Substitutions in a nanobody against a tetratricopeptide repeat protein

The target is a tetratricopeptide repeat protein from Enterobacteriaceae.

Target sequence: MKELENPRIESKVNSFVEKGNELHDDKKYAQALEQYEKAWSILPEPKPEWQVANWISANIFSAYFDLGDYNEAKKWGEMTLQTRGSEIDTAPSIWVWFVMS

Starting nanobody, numbered sequentially along the chain: QVQLVESGGGSVQAGGSLRLSCAASGVIDNIKIMGWFRQAPGKQREFVAAIIVGDGNTYYADSVKGRFTITRDNAKNTMYLQMDSLKPEDTAVYYCNALVHDPNLGLQDYWGQGTQVTVSS

A model of the two together, with the target as the first chain:
Amino acid sequence: MKELENPRIESKVNSFVEKGNELHDDKKYAQALEQYEKAWSILPEPKPEWQVANWISANIFSAYFDLGDYNEAKKWGEMTLQTRGSEIDTAPSIWVWFVMS
Amino acid sequence: QVQLVESGGGSVQAGGSLRLSCAASGVIDNIKIMGWFRQAPGKQREFVAAIIVGDGNTYYADSVKGRFTITRDNAKNTMYLQMDSLKPEDTAVYYCNALVHDPNLGLQDYWGQGTQVTVSS
């Protein structure tokens, strides 16, 4: 996984993620999602190559999960699998089953 | 860090019942899903049952549906697996699993050490 190369994009991404985390901690899940999805939308393509994409997709998964929107959570669970690569391929886990079933 | 400790395994005759427990401790606030996997000799570890911590929704493998019941006591941070109408093919080491979201590390799995269940004909 790679680090973002453009410091201006990286700063914006980090700012959106930090705001999302604060809202998520306050249990404002829909507002947290708005921030996380802004962070996701500005990532350069292909998005799964970036280390920060792993963190953002896991945050989006968790926010949808906390909202009870498991259809969206499954979608973002599949996305975070793509960002993790070989680490997740080697171990069974309950969320891999949850995502893939 | 989350620690998971299973208990309640043992030997029973076919048709019997057992109840497994999994106690969670440590940094447990962000556990999203808890569940059970099992591994029989010479086989891959397979999914058995899961419970969503937030809303209590449950999911089961087809092979155990109608015979096994997963529950969770939120106050004790303990998950249970009631296993009824046990069959010899249920013989396995049963593992507790927890899915945790860590804002700095992403999604993390935690596993117990396993508890043996043996079902005799």

All the structures and binding effects here are predicted by computer, not measured in a laboratory.

We begin with G54L/H101Y, which is predicted to tighten the binder's hold on the target. In CDR2, leucine brushes the target's F65, D66 and Y70, where glycine made no steady contact. In CDR3, tyrosine lies against the target's A58, N59 and S62 as histidine did, keeping the hydrogen bond to N59 but losing the one to S62. The extra nonpolar surface may help, though we cannot say which substitution matters. This variant becomes the parent.

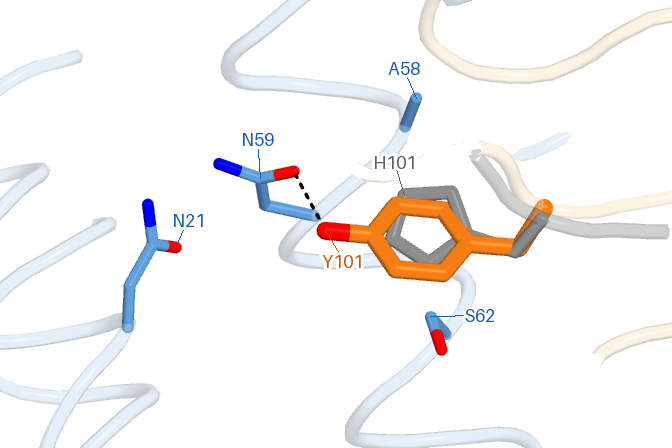
H101Y beside the target's N21, A58, N59 and S62, with the old side chain in gray, the new in orange and target residues in blue. Only one of the repeated predictions is pictured each time, with dashes for its possible hydrogen bonds; only those that persist from model to model count as bonds in the text.

For D102S/Q108E, both in CDR3, the expected effect on affinity is strongly detrimental. Neither residue at 102 touches the target steadily, and the new glutamate only grazes the target's R84. The binder shifts, and its I33 loses the target's I94 and F98. We keep the parent.

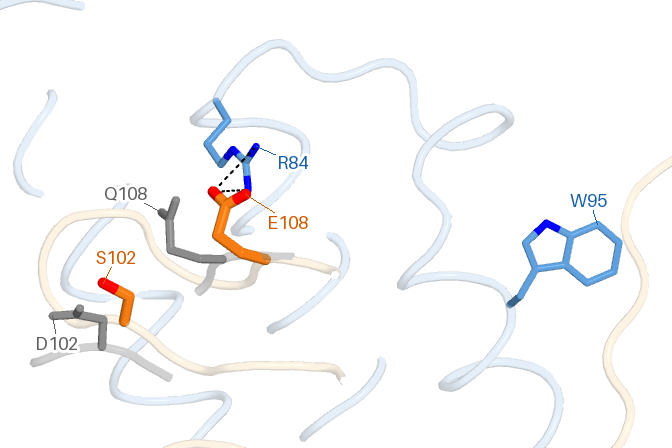
Q108E and D102S with the target's R84 and W95.

With Q108E alone, the modelled complex seems more tightly bound. Glutamine had no steady partner, whereas the negatively charged glutamate forms a salt bridge with the target's R84. This points to D102S as the trouble in the previous pair, perhaps because the aspartate supports the shape of the loop. Q108E joins the parent.

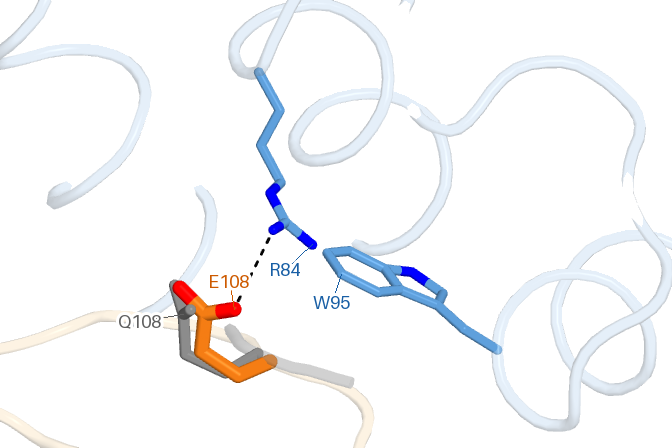
Q108E with the target's R84 and W95.

K32I/D109Q falls into the class of severely compromised predicted affinity. In CDR1, K32 had a salt bridge to the target's D66, a hydrogen bond to S62 and contact with F65, while D109 in CDR3 rested on the target's W95. Isoleucine cannot make those polar bonds, which may be the problem, but the variant has no reliable pose to inspect. We discard it.

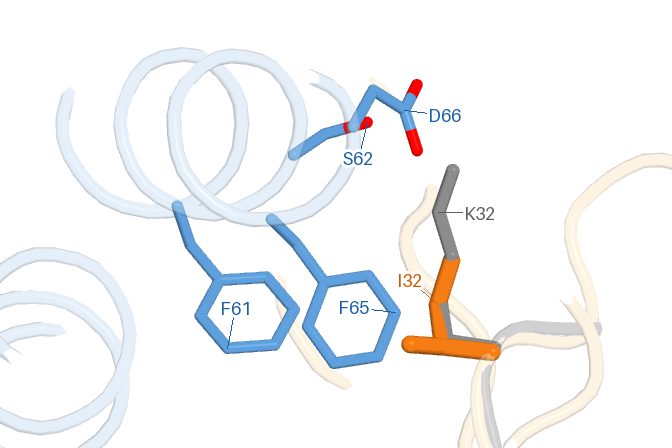
K32I laid onto the parent's pose, with the target's F61, S62, F65 and D66.

I52L/Y59F, in CDR2, leaves the predicted hold tighter than the parent's. Isoleucine touched the target's F65 and Y70, and leucine touches Y70 and F98. Phenylalanine sits against the target's W97, as tyrosine did. The binder's L54 also settles onto F65 and Y70, and its D55 onto Y70, suggesting that the loop fits this aromatic patch better. Both substitutions are carried forward.

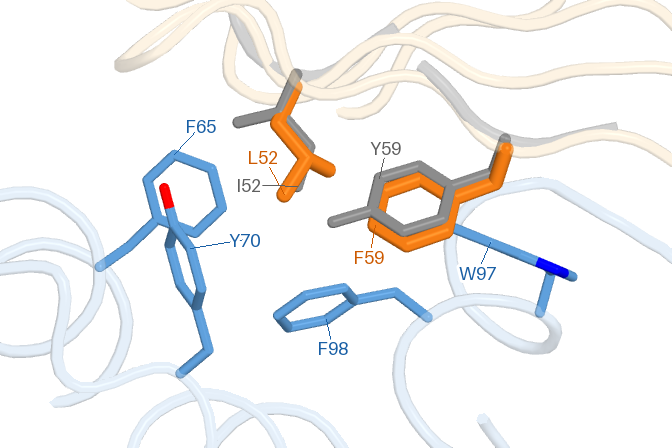
I52L and Y59F with the target's F65, Y70, W97 and F98.

The computed effect of G106L on affinity is very detrimental. This CDR3 glycine only skimmed the target's A58, and leucine presses on both W55 and A58. Yet the binder's K32 loses its hydrogen bond to the target's S62, and framework residues F37 and R45 let go of the target's P92. Added bulk here seems to cost contacts elsewhere, and the parent stays.

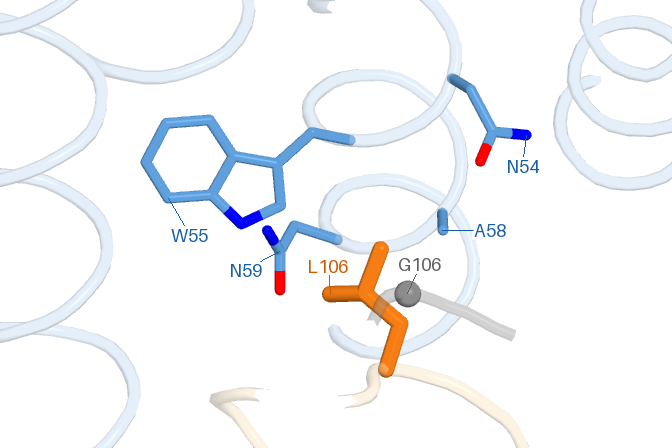
G106L with the target's N54, W55, A58 and N59.

With L99R, the complex seems far more loosely bound in the prediction. This CDR3 leucine sits against the target's F61 and W95, and with arginine no dependable pose emerges. A long, charged side chain probably suits that hydrophobic spot poorly, so we keep leucine.

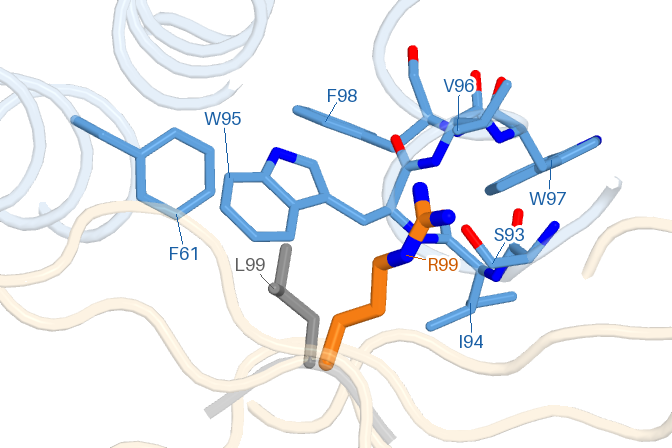
L99R laid onto the parent's pose, with the target's F61 and S93 through F98.

G35E/Y101D gives badly compromised predicted affinity. G35 in CDR1 lay just within reach of the target's I94, and Y101 covered the target's H24, A58, N59 and S62. The variant cannot be placed with confidence. Crowding a charge against I94 or removing the ring could each be responsible, and we take neither forward.

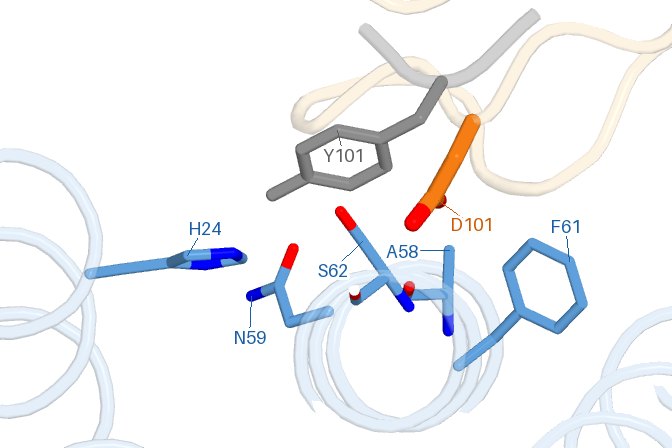
Y101D laid onto the parent's pose, with the target's H24, A58, N59, F61 and S62.

L99G is expected to leave the hold much looser. Glycine gives up leucine's contact with the target's F61 and scarcely reaches I94 and W95. The binder's K32 and I33 pick up W95, while I33 and L54 lose the target's F65. The interface appears to rearrange around the missing side chain, and L99 stays.

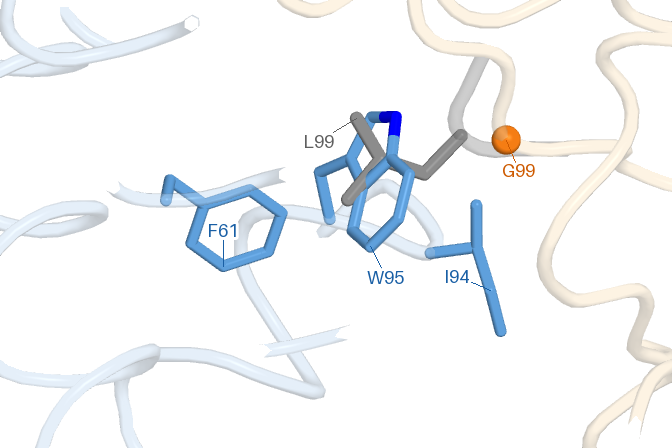
L99G with the target's F61, I94 and W95.

For L54Y/L107H, the predicted effect on affinity is highly detrimental. Tyrosine keeps only the target's D66, giving up leucine's contacts with F65 and Y70. Histidine at 107, in CDR3, retains the target's A58, F61 and W95 but loses T80. Both sites may prefer an aliphatic side chain to a more polar ring, and the parent is unchanged.

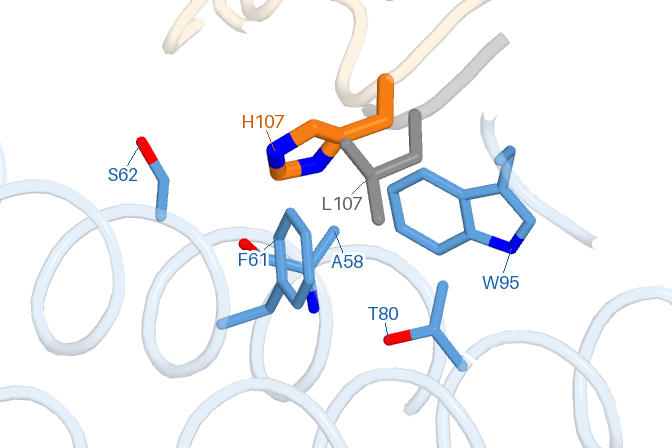
L107H with the target's A58, F61, S62, T80 and W95.

With I33F/M34I, in CDR1, the modelled complex seems much more loosely bound. I33 nestled among the target's F65, I94 and F98, whereas phenylalanine lies against S93 and V96 instead, as though too large for the original space. Position 34 loses its faint contact with the target's I94. We set the pair aside.

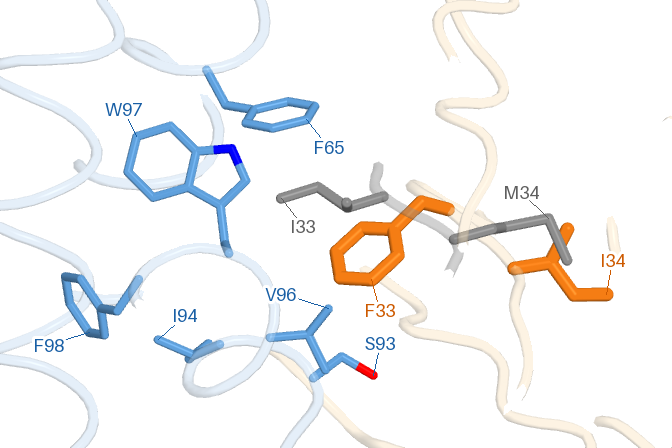
I33F and M34I with the target's F65, S93, I94, V96, W97 and F98.

N97A/L107V, in CDR3, ranks as heavily compromised in computed affinity. Alanine still touches the target's I94 but cannot make asparagine's hydrogen bond to its backbone. The shorter valine loses the target's T80, although its backbone gains a hydrogen bond to R84. Either loss could matter, and we stay with the parent.

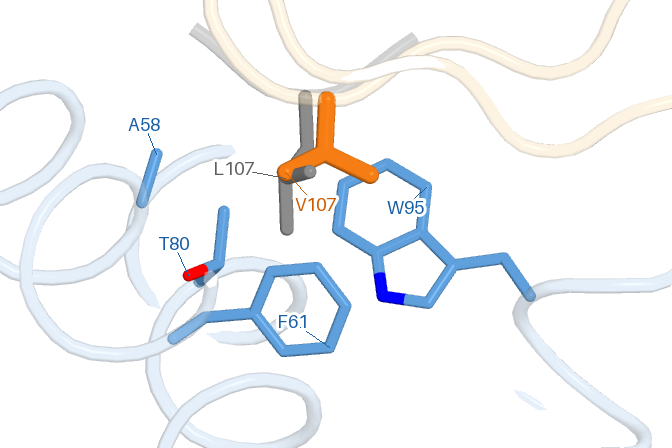
L107V with the target's A58, F61, T80 and W95.

L52I/E108Q restores two starting residues and leaves the predicted hold far looser. Position 52 trades the target's F98 for F65, and the binder's L54 and D55 lose their packing against the target's Y70. Position 108 loses its charge, although in this parent the glutamate, like the glutamine, only grazes the target's R84. We retain L52 and E108.

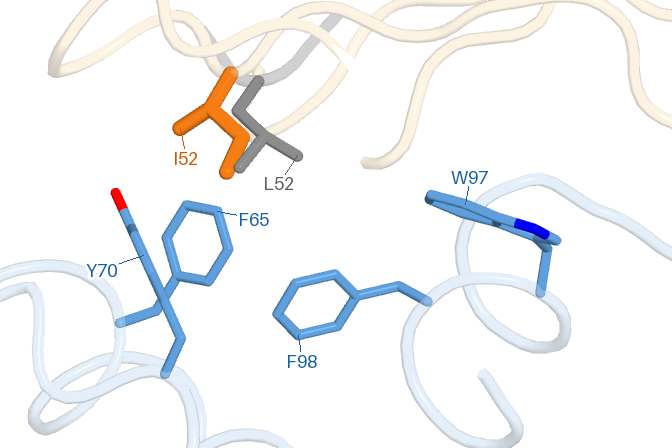
L52I with the target's F65, Y70, W97 and F98.

The expected effect of Y101R/G106T on affinity is detrimental. Arginine hydrogen bonds to the target's N21, H24, Y36 and N59 and forms a salt bridge with D25, but loses tyrosine's contact with A58. Threonine lightly touches the target's N54, W55 and A58. As with G106L, the binder's K32 loses its bond to the target's S62. New polar bonds do not guarantee a gain, and the parent stands.

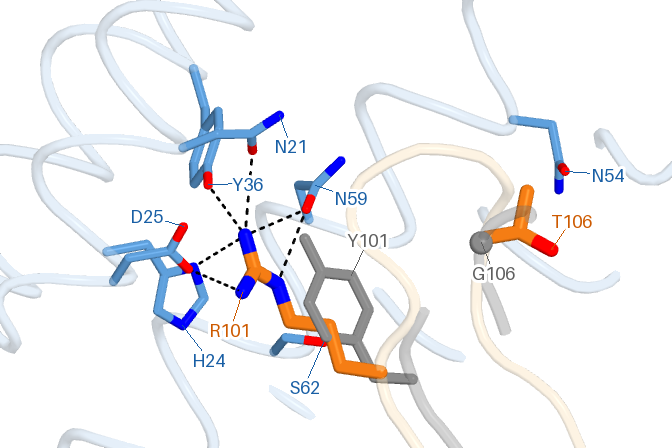
Y101R and G106T with the target's N21, H24, D25, Y36, N54, N59 and S62.

With E108D, the predicted complex seems about as tightly bound as the parent. Aspartate forms a salt bridge with the target's R84, which glutamate was only grazing, while the binder's L107 loses the target's A58. Either acid appears to serve, and we keep glutamate.

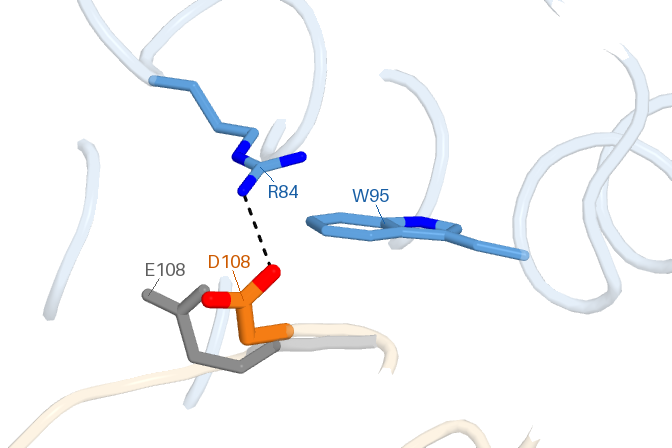
E108D with the target's R84 and W95.

F59M/N104T lands in the class of greatly compromised predicted affinity. Methionine meets the target's W97 as phenylalanine did, and threonine in CDR3 brushes the target's W55 as asparagine did. The contacts do not explain this drop, and we keep neither substitution.

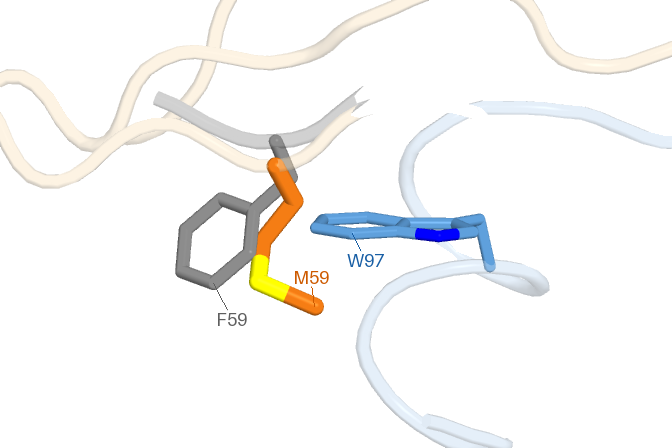
F59M with the target's W97.

L99F/D109P is predicted to loosen the hold considerably. L99 fitted against the target's F61 and W95, and D109 lightly touched the target's S93 and W95. No trustworthy pose is found for the variant. Phenylalanine may be too bulky, or proline may distort CDR3, so the parent remains.

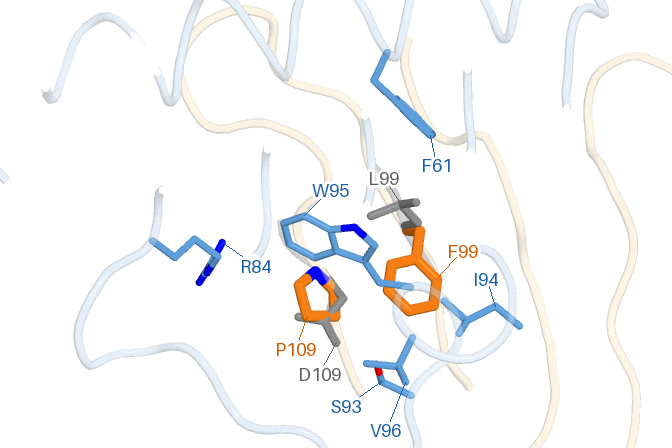
L99F and D109P laid onto the parent's pose, with the target's F61, R84, S93, I94, W95 and V96.

For L54F/Y101F, the modelled effect on affinity is sharply detrimental. Phenylalanine at 54 keeps the target's D66 but loses F65 and Y70, just as tyrosine did, suggesting that a ring fits poorly there. At 101, removing the hydroxyl takes away the hydrogen bond to the target's N59, and contact with H24 goes too. We keep the parent.

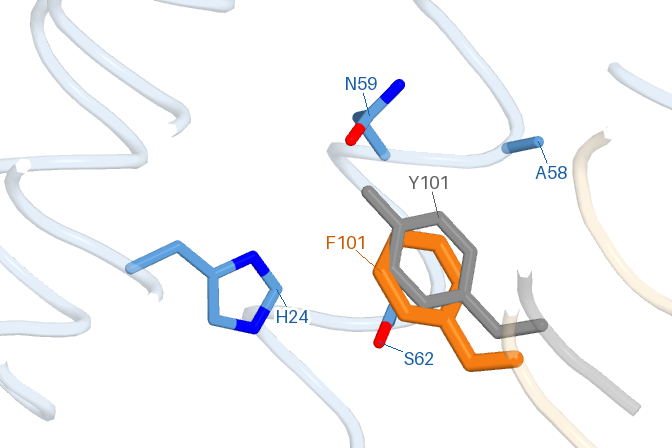
Y101F with the target's H24, A58, N59 and S62.

The best design overall is therefore I52L/G54L/Y59F/H101Y/Q108E, with a confidently modelled interface and far better predicted binding than the start.

Final sequence: QVQLVESGGGSVQAGGSLRLSCAASGVIDNIKIMGWFRQAPGKQREFVAAILVLDGNTFYADSVKGRFTITRDNAKNTMYLQMDSLKPEDTAVYYCNALVYDPNLGLEDYWGQGTQVTVSS

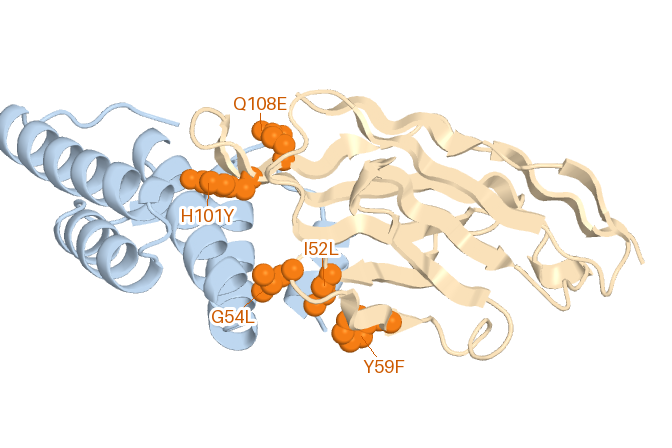
The final complex, with the target in pale blue, the binder in pale orange and side chains that differ from the start as orange spheres.

So what does this target want? The predictions favor close-fitting hydrophobic side chains against its aromatic helical surface. That means the binder's L99 and L107 at the target's F61 and W95, its I33, L52 and L54 across the target's F65, Y70 and F98, and its F47 and F59 at the target's W97.

Around that core, they favor specific polar partners: the binder's K32 for the target's S62 and D66, Y101 for the target's N59, N97 for the backbone of the target's I94, and an acid at 108 near the target's R84. They also favor keeping the binder's G106 and D102, although these hardly touch the target.

They argue against putting a charge at binder position 99 or removing its side chain, and against bulk at 106. Rings at 33 and 54 also look unfavorable, though we have seen these only alongside other substitutions. Above all, the predictions favor preserving the fit of the whole interface over adding contacts at one position.